Editing an antibody against the thioredoxin-like protein Clot

The target is the thioredoxin-like protein Clot from Arabidopsis thaliana: MTLKKVDANPSTLESSLQELKSDETSRSKINFILFLADNDPTTGQSWCPDCVRAEPVIYKTLEEFPEEVKLIRAYAGDRPTWRTPAHPWRVDSRFKLTGVPTLVRWDGDSVKGRLEDHQAHLPHLILPLLAPST

The starting antibody Fv, with VH and VL each numbered sequentially, is: VH: QVQLQESGAGLVKPSETLSLTCGVAGGSSIIYIDSWIRQPPGKGLEWIGEIVLRSITNYNPSLKSRVTISVDTSKSQFSLKLSSVTAADTAVYYCARTDIIERISVGRAYWGQGTLVTVSS VL: DIQMTQSPSILSASVGDRVTITCRASQSIGSYLAWYQQKPGKAPTLVIYDASKLQSGVPSRFSGTESGTEFTLTISSLQPDDFATYYCQQYGSEVLTFGQGTKLEIK

Predicted starting complex, target first:
Amino acid sequence: MTLKKVDANPSTLESSLQELKSDETSRSKINFILFLADNDPTTGQSWCPDCVRAEPVIYKTLEEFPEEVKLIRAYAGDRPTWRTPAHPWRVDSRFKLTGVPTLVRWDGDSVKGRLEDHQAHLPHLILPLLAPST
Amino acid sequence: QVQLQESGAGLVKPSETLSLTCGVAGGSSIIYIDSWIRQPPGKGLEWIGEIVLRSITNYNPSLKSRVTISVDTSKSQFSLKLSSVTAADTAVYYCARTDIIERISVGRAYWGQGTLVTVSS
Amino acid sequence: DIQMTQSPSILSASVGDRVTITCRASQSIGSYLAWYQQKPGKAPTLVIYDASKLQSGVPSRFSGTESGTEFTLTISSLQPDDFATYYCQQYGSEVLTFGQGTKLEIK
Repeated sequence: MTLKKVDANPSTLESSLQELKSDETSRSKINFILFLADNDPTTGQSWCPDCVRAEPVIYKTLEEFPEEVKLIRAYAGDRPTWRTPAHPWRVDSRFKLTGVPTLVRWDGDSVKGRLEDHQAHLPHLILPLLAPST
Repeated sequence: QVQLQESGAGLVKPSETLSLTCGVAGGSSIIYIDSWIRQPPGKGLEWIGEIVLRSITNYNPSLKSRVTISVDTSKSQFSLKLSSVTAADTAVYYCARTDIIERISVGRAYWGQGTLVTVSS
Repeated sequence: DIQMTQSPSILSASVGDRVTITCRASQSIGSYLAWYQQKPGKAPTLVIYDASKLQSGVPSRFSGTESGTEFTLTISSLQPDDFATYYCQQYGSEVLTFGQGTKLEIK
């Protein structure tokens, strides 16, 4: 039905997460974080082929869902920035990313489910992440 | 409970199109994955393909050039078309739904009882 | 495509036996593996999903485990109703693939 997207980077993600937490409608809604490679400014396309493959499928699957879905697109940086071992999202104890794309179901405080880079394009794995938490 | 039933012609001539419909009854989930699987007599199971949220299709690469899976939401049905059939396409065909029920639980797999389709002159 | 190599192809056992069936994936599939039971003339029924989770209504004598790319279905004390063919299926990739099956027969 409606997919609401907000873009973030390592310096803005935390404020975006706080905005979700304080918004009463978001606490009763389905929230995701999609960690992505940046677009290459010369081509306008993601430097990560897995992200190029996954994004259309993720958006279509989330858009087809009959309830409102909120998505933060968290851009990890250019290739050299992402490949730094000390990258904020590689070391963050909540995420501990090993690749992009990574799709995360977010409950306002923690990760409730995730798909790694080689699986985030699979609609049969994305769809179960939309299920209510038990 | 979700109940599925396959229907369609049980005999198809070589080179023609195999066409099956799966009728779906019951269920409370609004999110599901619909699939087709086949089993040649005396052989194992082969996944044909799936359609996710009535629109996103994935097909077995060995069949992809010949397969179409589609949905008719007005009739609560989904269908399989397999073109240019040969004797190798003789099998029991199953429809299936992976259903996420009541917003509390992860999806369940429900299967139809299967229908034999024979490809013969 | 990810190949699922299932073993053994045929397993002969007696009521009360502990039996194991294995599937090995040719590549990592995470925990995205299901086990199905099929009796002659019937559709398959789900036993285990996500490698180790017991489907509702399935007896607790059934269990699933994983180690790397190797997955195991165990029946702790075989009952007459358990003689059937078992299939693993992976759903960790674009193309879902089944193992070739294990026929569990009365010894």

Every structure and binding effect described here is a computational prediction, not a measurement.

The first design is VH S105L + VL G92W. VH S105 has no steady contact with the target, while VL G92 just grazes target Q119, L122 and L125. The predicted binding outlook is strongly negative, so the start remains the running best. The complex has no reliable modelled arrangement, leaving no new contacts to read. Tryptophan may be too large for the glycine's space, though either edit could be responsible.

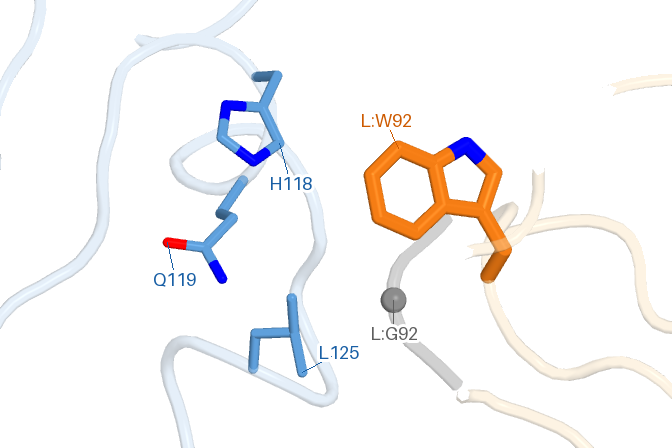
VL G92W near target H118, Q119 and L125, with the old side chain gray, the new one orange and target residues blue. In every panel, a dashed line is a polar contact in that particular model; the text counts only contacts that most of the models share.

Next is VL Y32F + G92F. VL Y32 rests against target Q119 and L125, both of which VL G92 also brushes. In this variant, predicted recognition of the target is far poorer than in the running best. VL F32 keeps only L125, VL F92 meets target H118, and VH E50 loses its hydrogen bond to target H124. A ring at VL 92 may disturb the fit around H124, although the missing tyrosine hydroxyl could also matter.

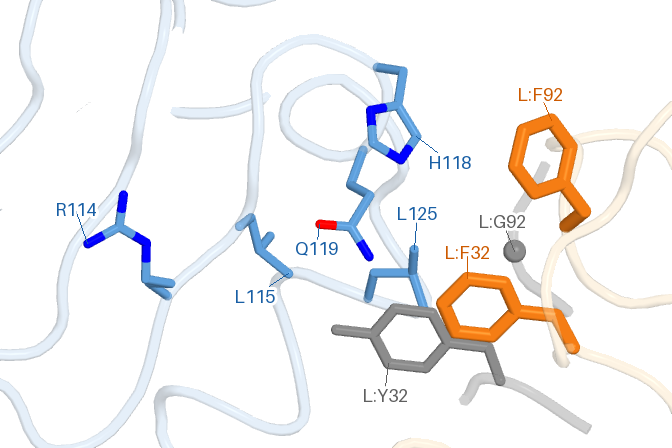
VL Y32F + G92F beside target R114, L115, H118, Q119 and L125.

VH I30M replaces an isoleucine lying against target P66 with a more flexible chain. The computed verdict is inconsequential, and the edit is not kept. The methionine finds no steady partner, but VH I31 takes over the P66 contact, which may explain why so little changes.

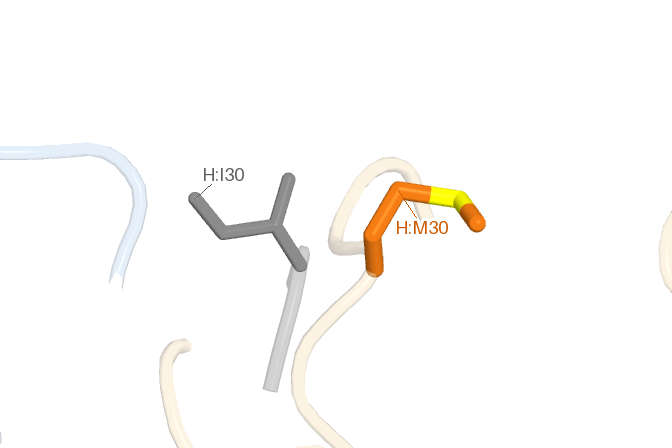
VH I30M, with the old binder laid onto the new pose and no target residue close enough to draw.

VH L53V shortens a side chain that touches target E64 and L127. Its predicted binding outlook is neutral, and the running best stands. Valine reaches both partners, and neighbouring VH R54 gains a salt bridge to E64. A smaller hydrophobic residue seems sufficient here.

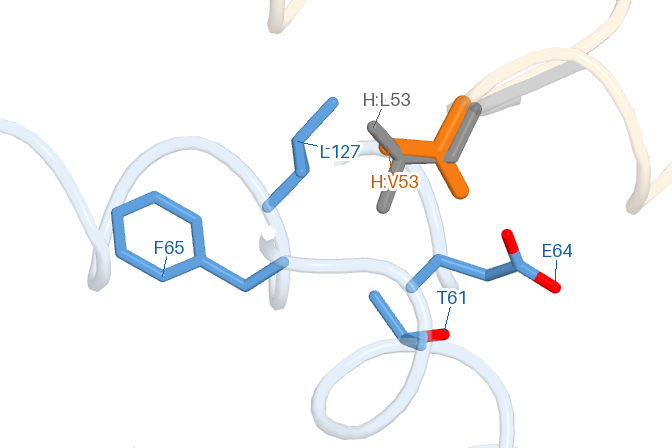
VH L53V with target T61, E64, F65 and L127.

VL I29R + Y32M + S93Y changes an isoleucine that skims target Q119, the tyrosine on target Q119 and L125, and a serine whose backbone hydrogen-bonds to target H124. Modelled recognition is about equal to that of the running best, so the edits are set aside. VL R29 has no steady contact, M32 keeps L125, and Y93 only brushes target L122 and H124. New hydrogen bonds from VH R103 to the backbone of target A131 and P132 may offset the losses.

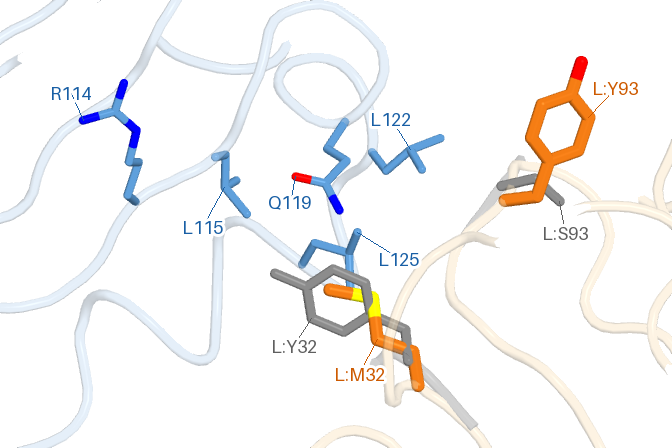
VL Y32M + S93Y among target R114, L115, Q119, L122 and L125.

VH I30K puts a positive charge in place of the isoleucine on target P66. The computed verdict is slightly beneficial, making this the running best. The lysine holds no steady contact, so contacts do not explain the gain. A polar residue may simply be comfortable at the edge of the interface.

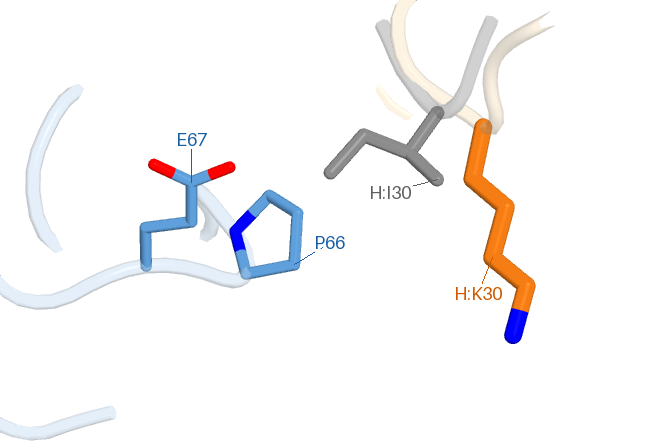
VH I30K near target P66 and E67.

On that background comes VH S105L + VL Y91L. The serine has no regular partner, and the tyrosine hydrogen-bonds to target H124 through its backbone. The predicted binding outlook is strongly positive, and both edits are carried forward.

VH L105 now lies against target P128, a natural match of aliphatic chain and proline ring, while VL L91 keeps the backbone bond. Further away, the backbones of VH R54 and S55 gain hydrogen bonds to target E64. The benefit may come from this wider reseating as well as the proline contact, and neither edit can be credited alone.

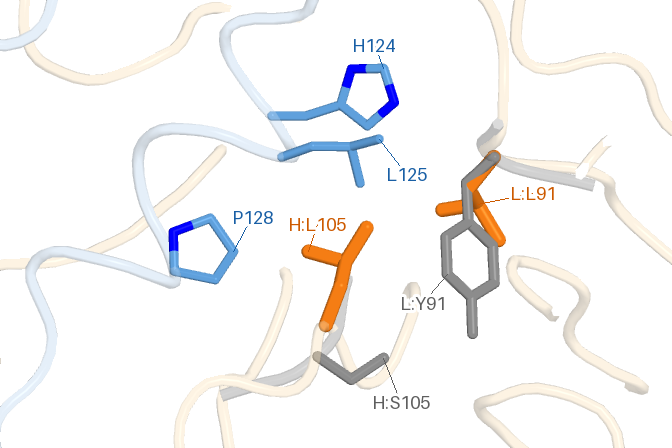
VH S105L + VL Y91L with target H124, L125 and P128.

VH K30L + I31G + I33Q reworks the first heavy-chain loop. VH K30 now grazes target E67, I31 sits against target F65, L127, L130 and A131, and I33 touches target H124 and L127. Predicted recognition is slightly improved, and this design becomes the running best.

VH L30 settles against target F65, E67 and P132, G31 barely reaches L127, and Q33 keeps both of the isoleucine's partners. VH I100 also picks up F65 and L127. Removing the side chain at VH 31 may let other residues cover this hydrophobic patch, though the three edits cannot be separated.

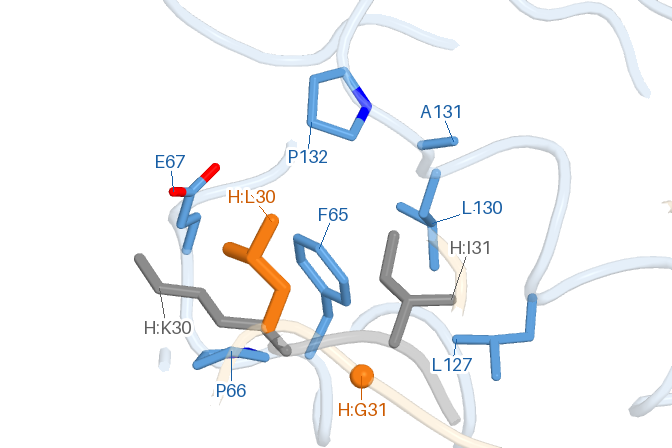
VH K30L + I31G with target F65, P66, E67, L127, L130, A131 and P132.

VH G31L + Q33I + E102G alters the glycine near target L127, the glutamine on target H124 and L127, and a glutamate with no steady partner. The computed verdict is detrimental, and the running best stays. VH L31 covers target F65, L127, L130 and A131, I33 keeps the glutamine's contacts, and G102 skims target S133. However, VH R54 and S55 lose their backbone bonds to target E64, which may cost more than the added packing returns.

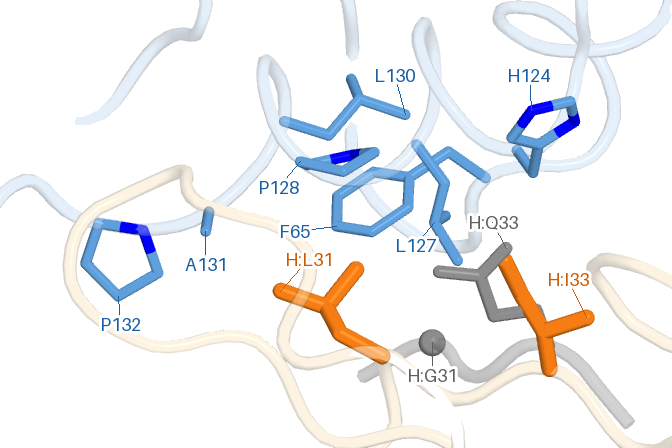
VH G31L + Q33I facing target F65, H124, L127, L130 and A131.

VH Q33I + VL G92A pairs the same glutamine swap with an added methyl group on the glycine that brushes target L122. The predicted binding outlook is negative, and neither edit is kept. Both new residues touch what the old ones did, so local contacts offer no explanation. Elsewhere, VH R54 again lets go of target E64 and VH L53 leaves target F65, suggesting a subtle change in seating.

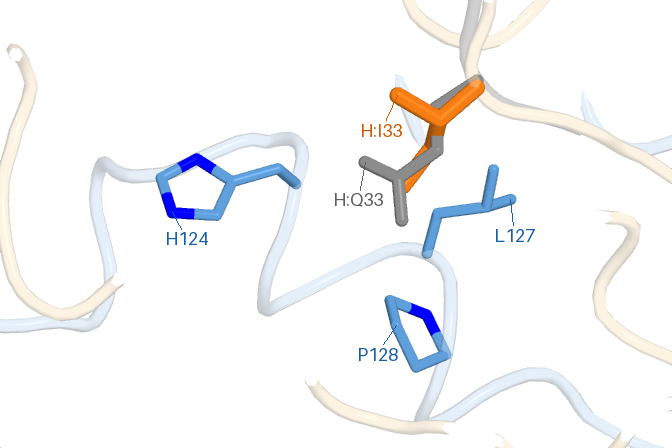
VH Q33I beside target H124, L127 and P128.

VH N58W places a large ring where asparagine lightly touches target P123. In this variant, predicted recognition is far poorer than in the running best. Tryptophan reaches target L122, but the antibody shifts on the target: VH Y32 moves onto target F65, P66 and L127, and VH R54 loses target E64. The ring apparently fits only by displacing the rest of the interface.

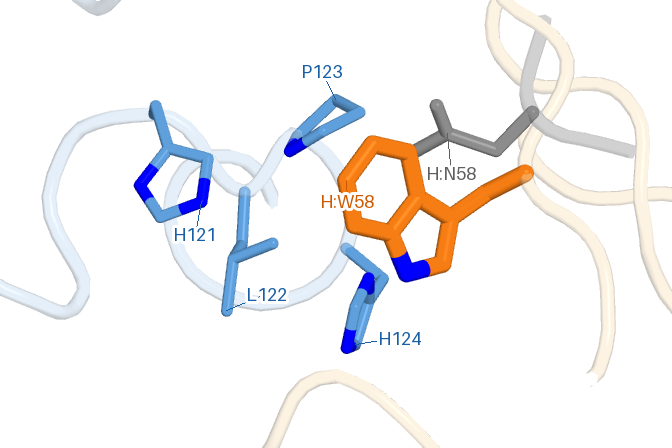
VH N58W with target H121, L122, P123 and H124.

VH L53M + S55V + L105E edits three contact residues. VH L53 lies on target T61, E64, F65 and L127, S55 hydrogen-bonds to target K60 and E64, and L105 rests on target P128. The computed verdict is inconsequential, leaving the running best unchanged. Methionine keeps all but T61, valine trades hydrogen bonds for packing, and glutamate still touches P128. VH R54 exchanges its backbone bond to E64 for a salt bridge, so this region seems able to hold the target in more than one way.

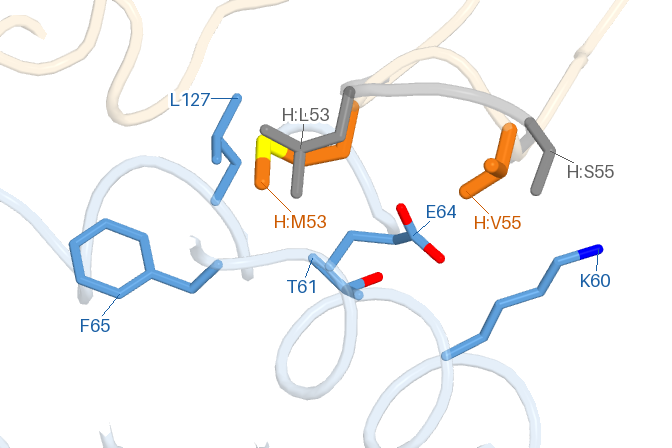
VH L53M + S55V with target K60, T61, E64, F65 and L127.

VH G31W swaps the glycine that skims target L127 for the largest side chain. The predicted binding outlook is strongly negative, and glycine stays. Tryptophan lies on target F65, P66 and E67 instead of reaching L127, and VH R54 and S55 lose their backbone bonds to target E64. Its bulk probably pushes the neighbouring loop out of position.

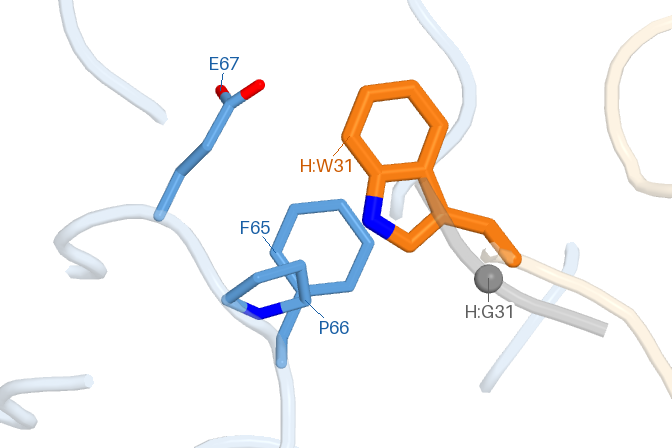
VH G31W against target F65, P66 and E67.

VH I100Y replaces an isoleucine nestled against target F65, L127 and A131. Modelled recognition is poorer than in the running best. Tyrosine keeps F65 and A131, adds target P132 and hydrogen-bonds to target E67, but both this position and VH V52 lose L127. The new polar bond seems a poor exchange for hydrophobic packing on that leucine.

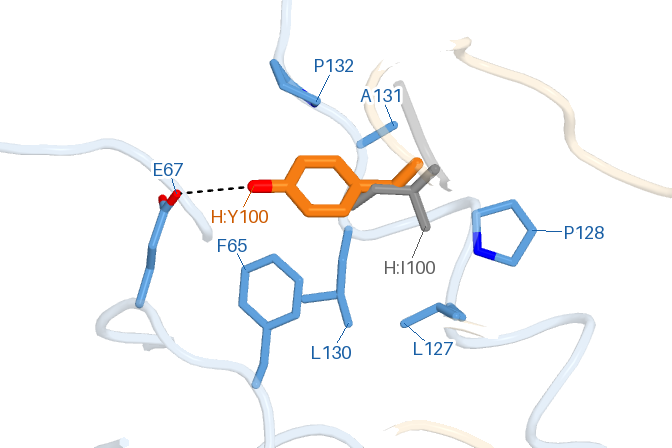
VH I100Y among target F65, E67, L127, A131 and P132.

In VH R103L + L105S + VL L91Y, the outgoing arginine hydrogen-bonds to the backbone of target P132, VH L105 touches target P128, and the VL L91 backbone bonds to target H124. The computed verdict is inconsequential, and the edits are not adopted. Neither new VH residue has a steady contact, while VL Y91 keeps the bond. Two of these edits undo the earlier large gain, and the contacts do not explain why no penalty follows. That pair's value may depend on the surrounding sequence.

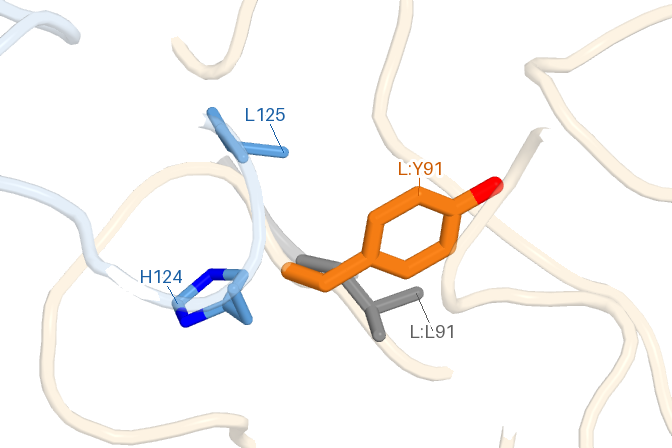
VL L91Y next to target H124 and L125.

VH L30K + R103I + VL K53N changes the leucine on target F65, E67 and P132, the arginine bonded to P132, and a lysine with no regular partner. The predicted binding outlook is negative, so the running best holds. VH K30 and VL N53 make no steady contact, and VH I103 only grazes target L127. The antibody shifts, taking VH Q33 off target H124 and VH V52 off L127. That movement may be the cause, but it cannot be traced to one edit.

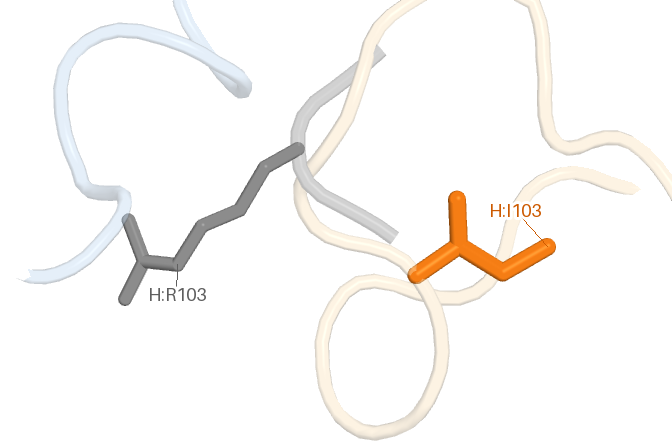
VH R103I, with the old binder overlaid on the new pose and no target residue near enough to show.

VH V52S + I100F + R103Q replaces the valine on target P123, H124 and L127, the isoleucine on target F65, L127 and A131, and the arginine bonded to target P132. Predicted recognition is far poorer than in the running best. Serine makes only glancing contacts, phenylalanine trades F65 for target P128, and glutamine touches target P128 and L129 while bonding to the A131 backbone. Losing the valine's packing is a plausible cause, alongside VH R54 slipping off target E64.

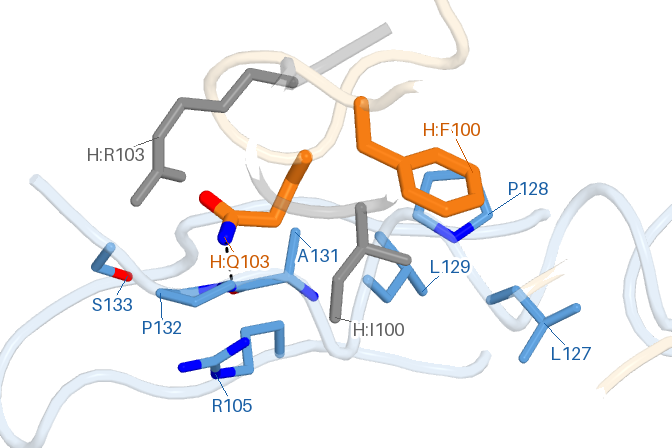
VH I100F + R103Q near target L127, P128, L129, A131 and P132, with the old binder laid onto the new pose.

VH L30K + Q33I + R108I edits the leucine on target F65, E67 and P132, the glutamine on target H124 and L127, and an arginine that brushes H124. The computed verdict is inconsequential, and the running best is retained. VH K30 keeps F65 and forms a salt bridge with E67, I33 keeps both partners, and I108 has no steady contact. With the main contacts preserved, these look like even trades.

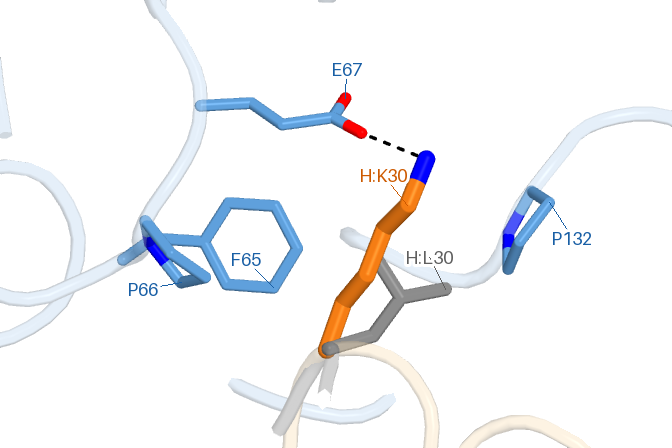
VH L30K with target F65, P66, E67 and P132.

The best design overall is the start with VH I30L + I31G + I33Q + S105L + VL Y91L, and it is predicted to bind far better than the start: VH: QVQLQESGAGLVKPSETLSLTCGVAGGSSLGYQDSWIRQPPGKGLEWIGEIVLRSITNYNPSLKSRVTISVDTSKSQFSLKLSSVTAADTAVYYCARTDIIERILVGRAYWGQGTLVTVSS VL: DIQMTQSPSILSASVGDRVTITCRASQSIGSYLAWYQQKPGKAPTLVIYDASKLQSGVPSRFSGTESGTEFTLTISSLQPDDFATYYCQQLGSEVLTFGQGTKLEIK

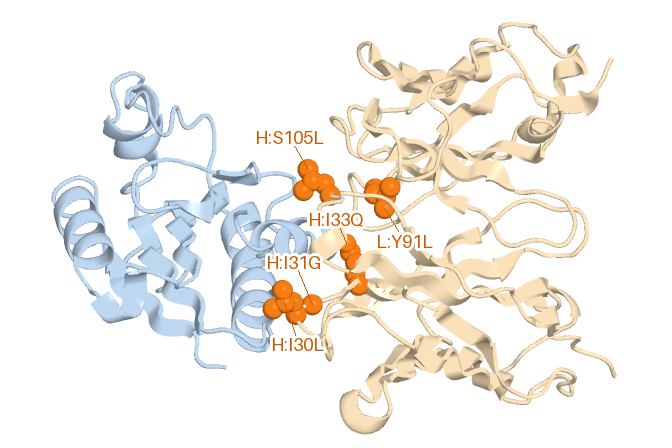
The final complex, with the target pale blue, the binder pale orange and side chains that differ from the start as orange spheres.

The predictions favor a binder that covers the hydrophobic surface around target F65, P123 and L127 with moderately sized aliphatic side chains. VH V52, L53, I56 and I100 do this job, with valine or methionine also tolerated at VH 53. Polar contacts flank them: VH E50 and the VL 91 backbone hydrogen-bond to target H124, while VH R54 and S55 hold target E64, a grip that loosens in many of the poorer designs.

Leucines at VH 105 and VL 91 together bring the largest predicted gain, the former resting on target P128, though their value appears to depend on context. VH 30 accepts leucine or lysine near target F65 and E67, and VH 33 accepts glutamine or isoleucine against target H124 and L127.

The predictions disfavor tryptophan at VH 31 or 58 and tyrosine at VH 100. Less directly, since those edits come only in combinations, they also argue for keeping glycine at VL 92 and valine at VH 52. On this target, a large ring that adds local contacts is expected to be a poor trade if it pulls the binder away from E64, H124 or L127.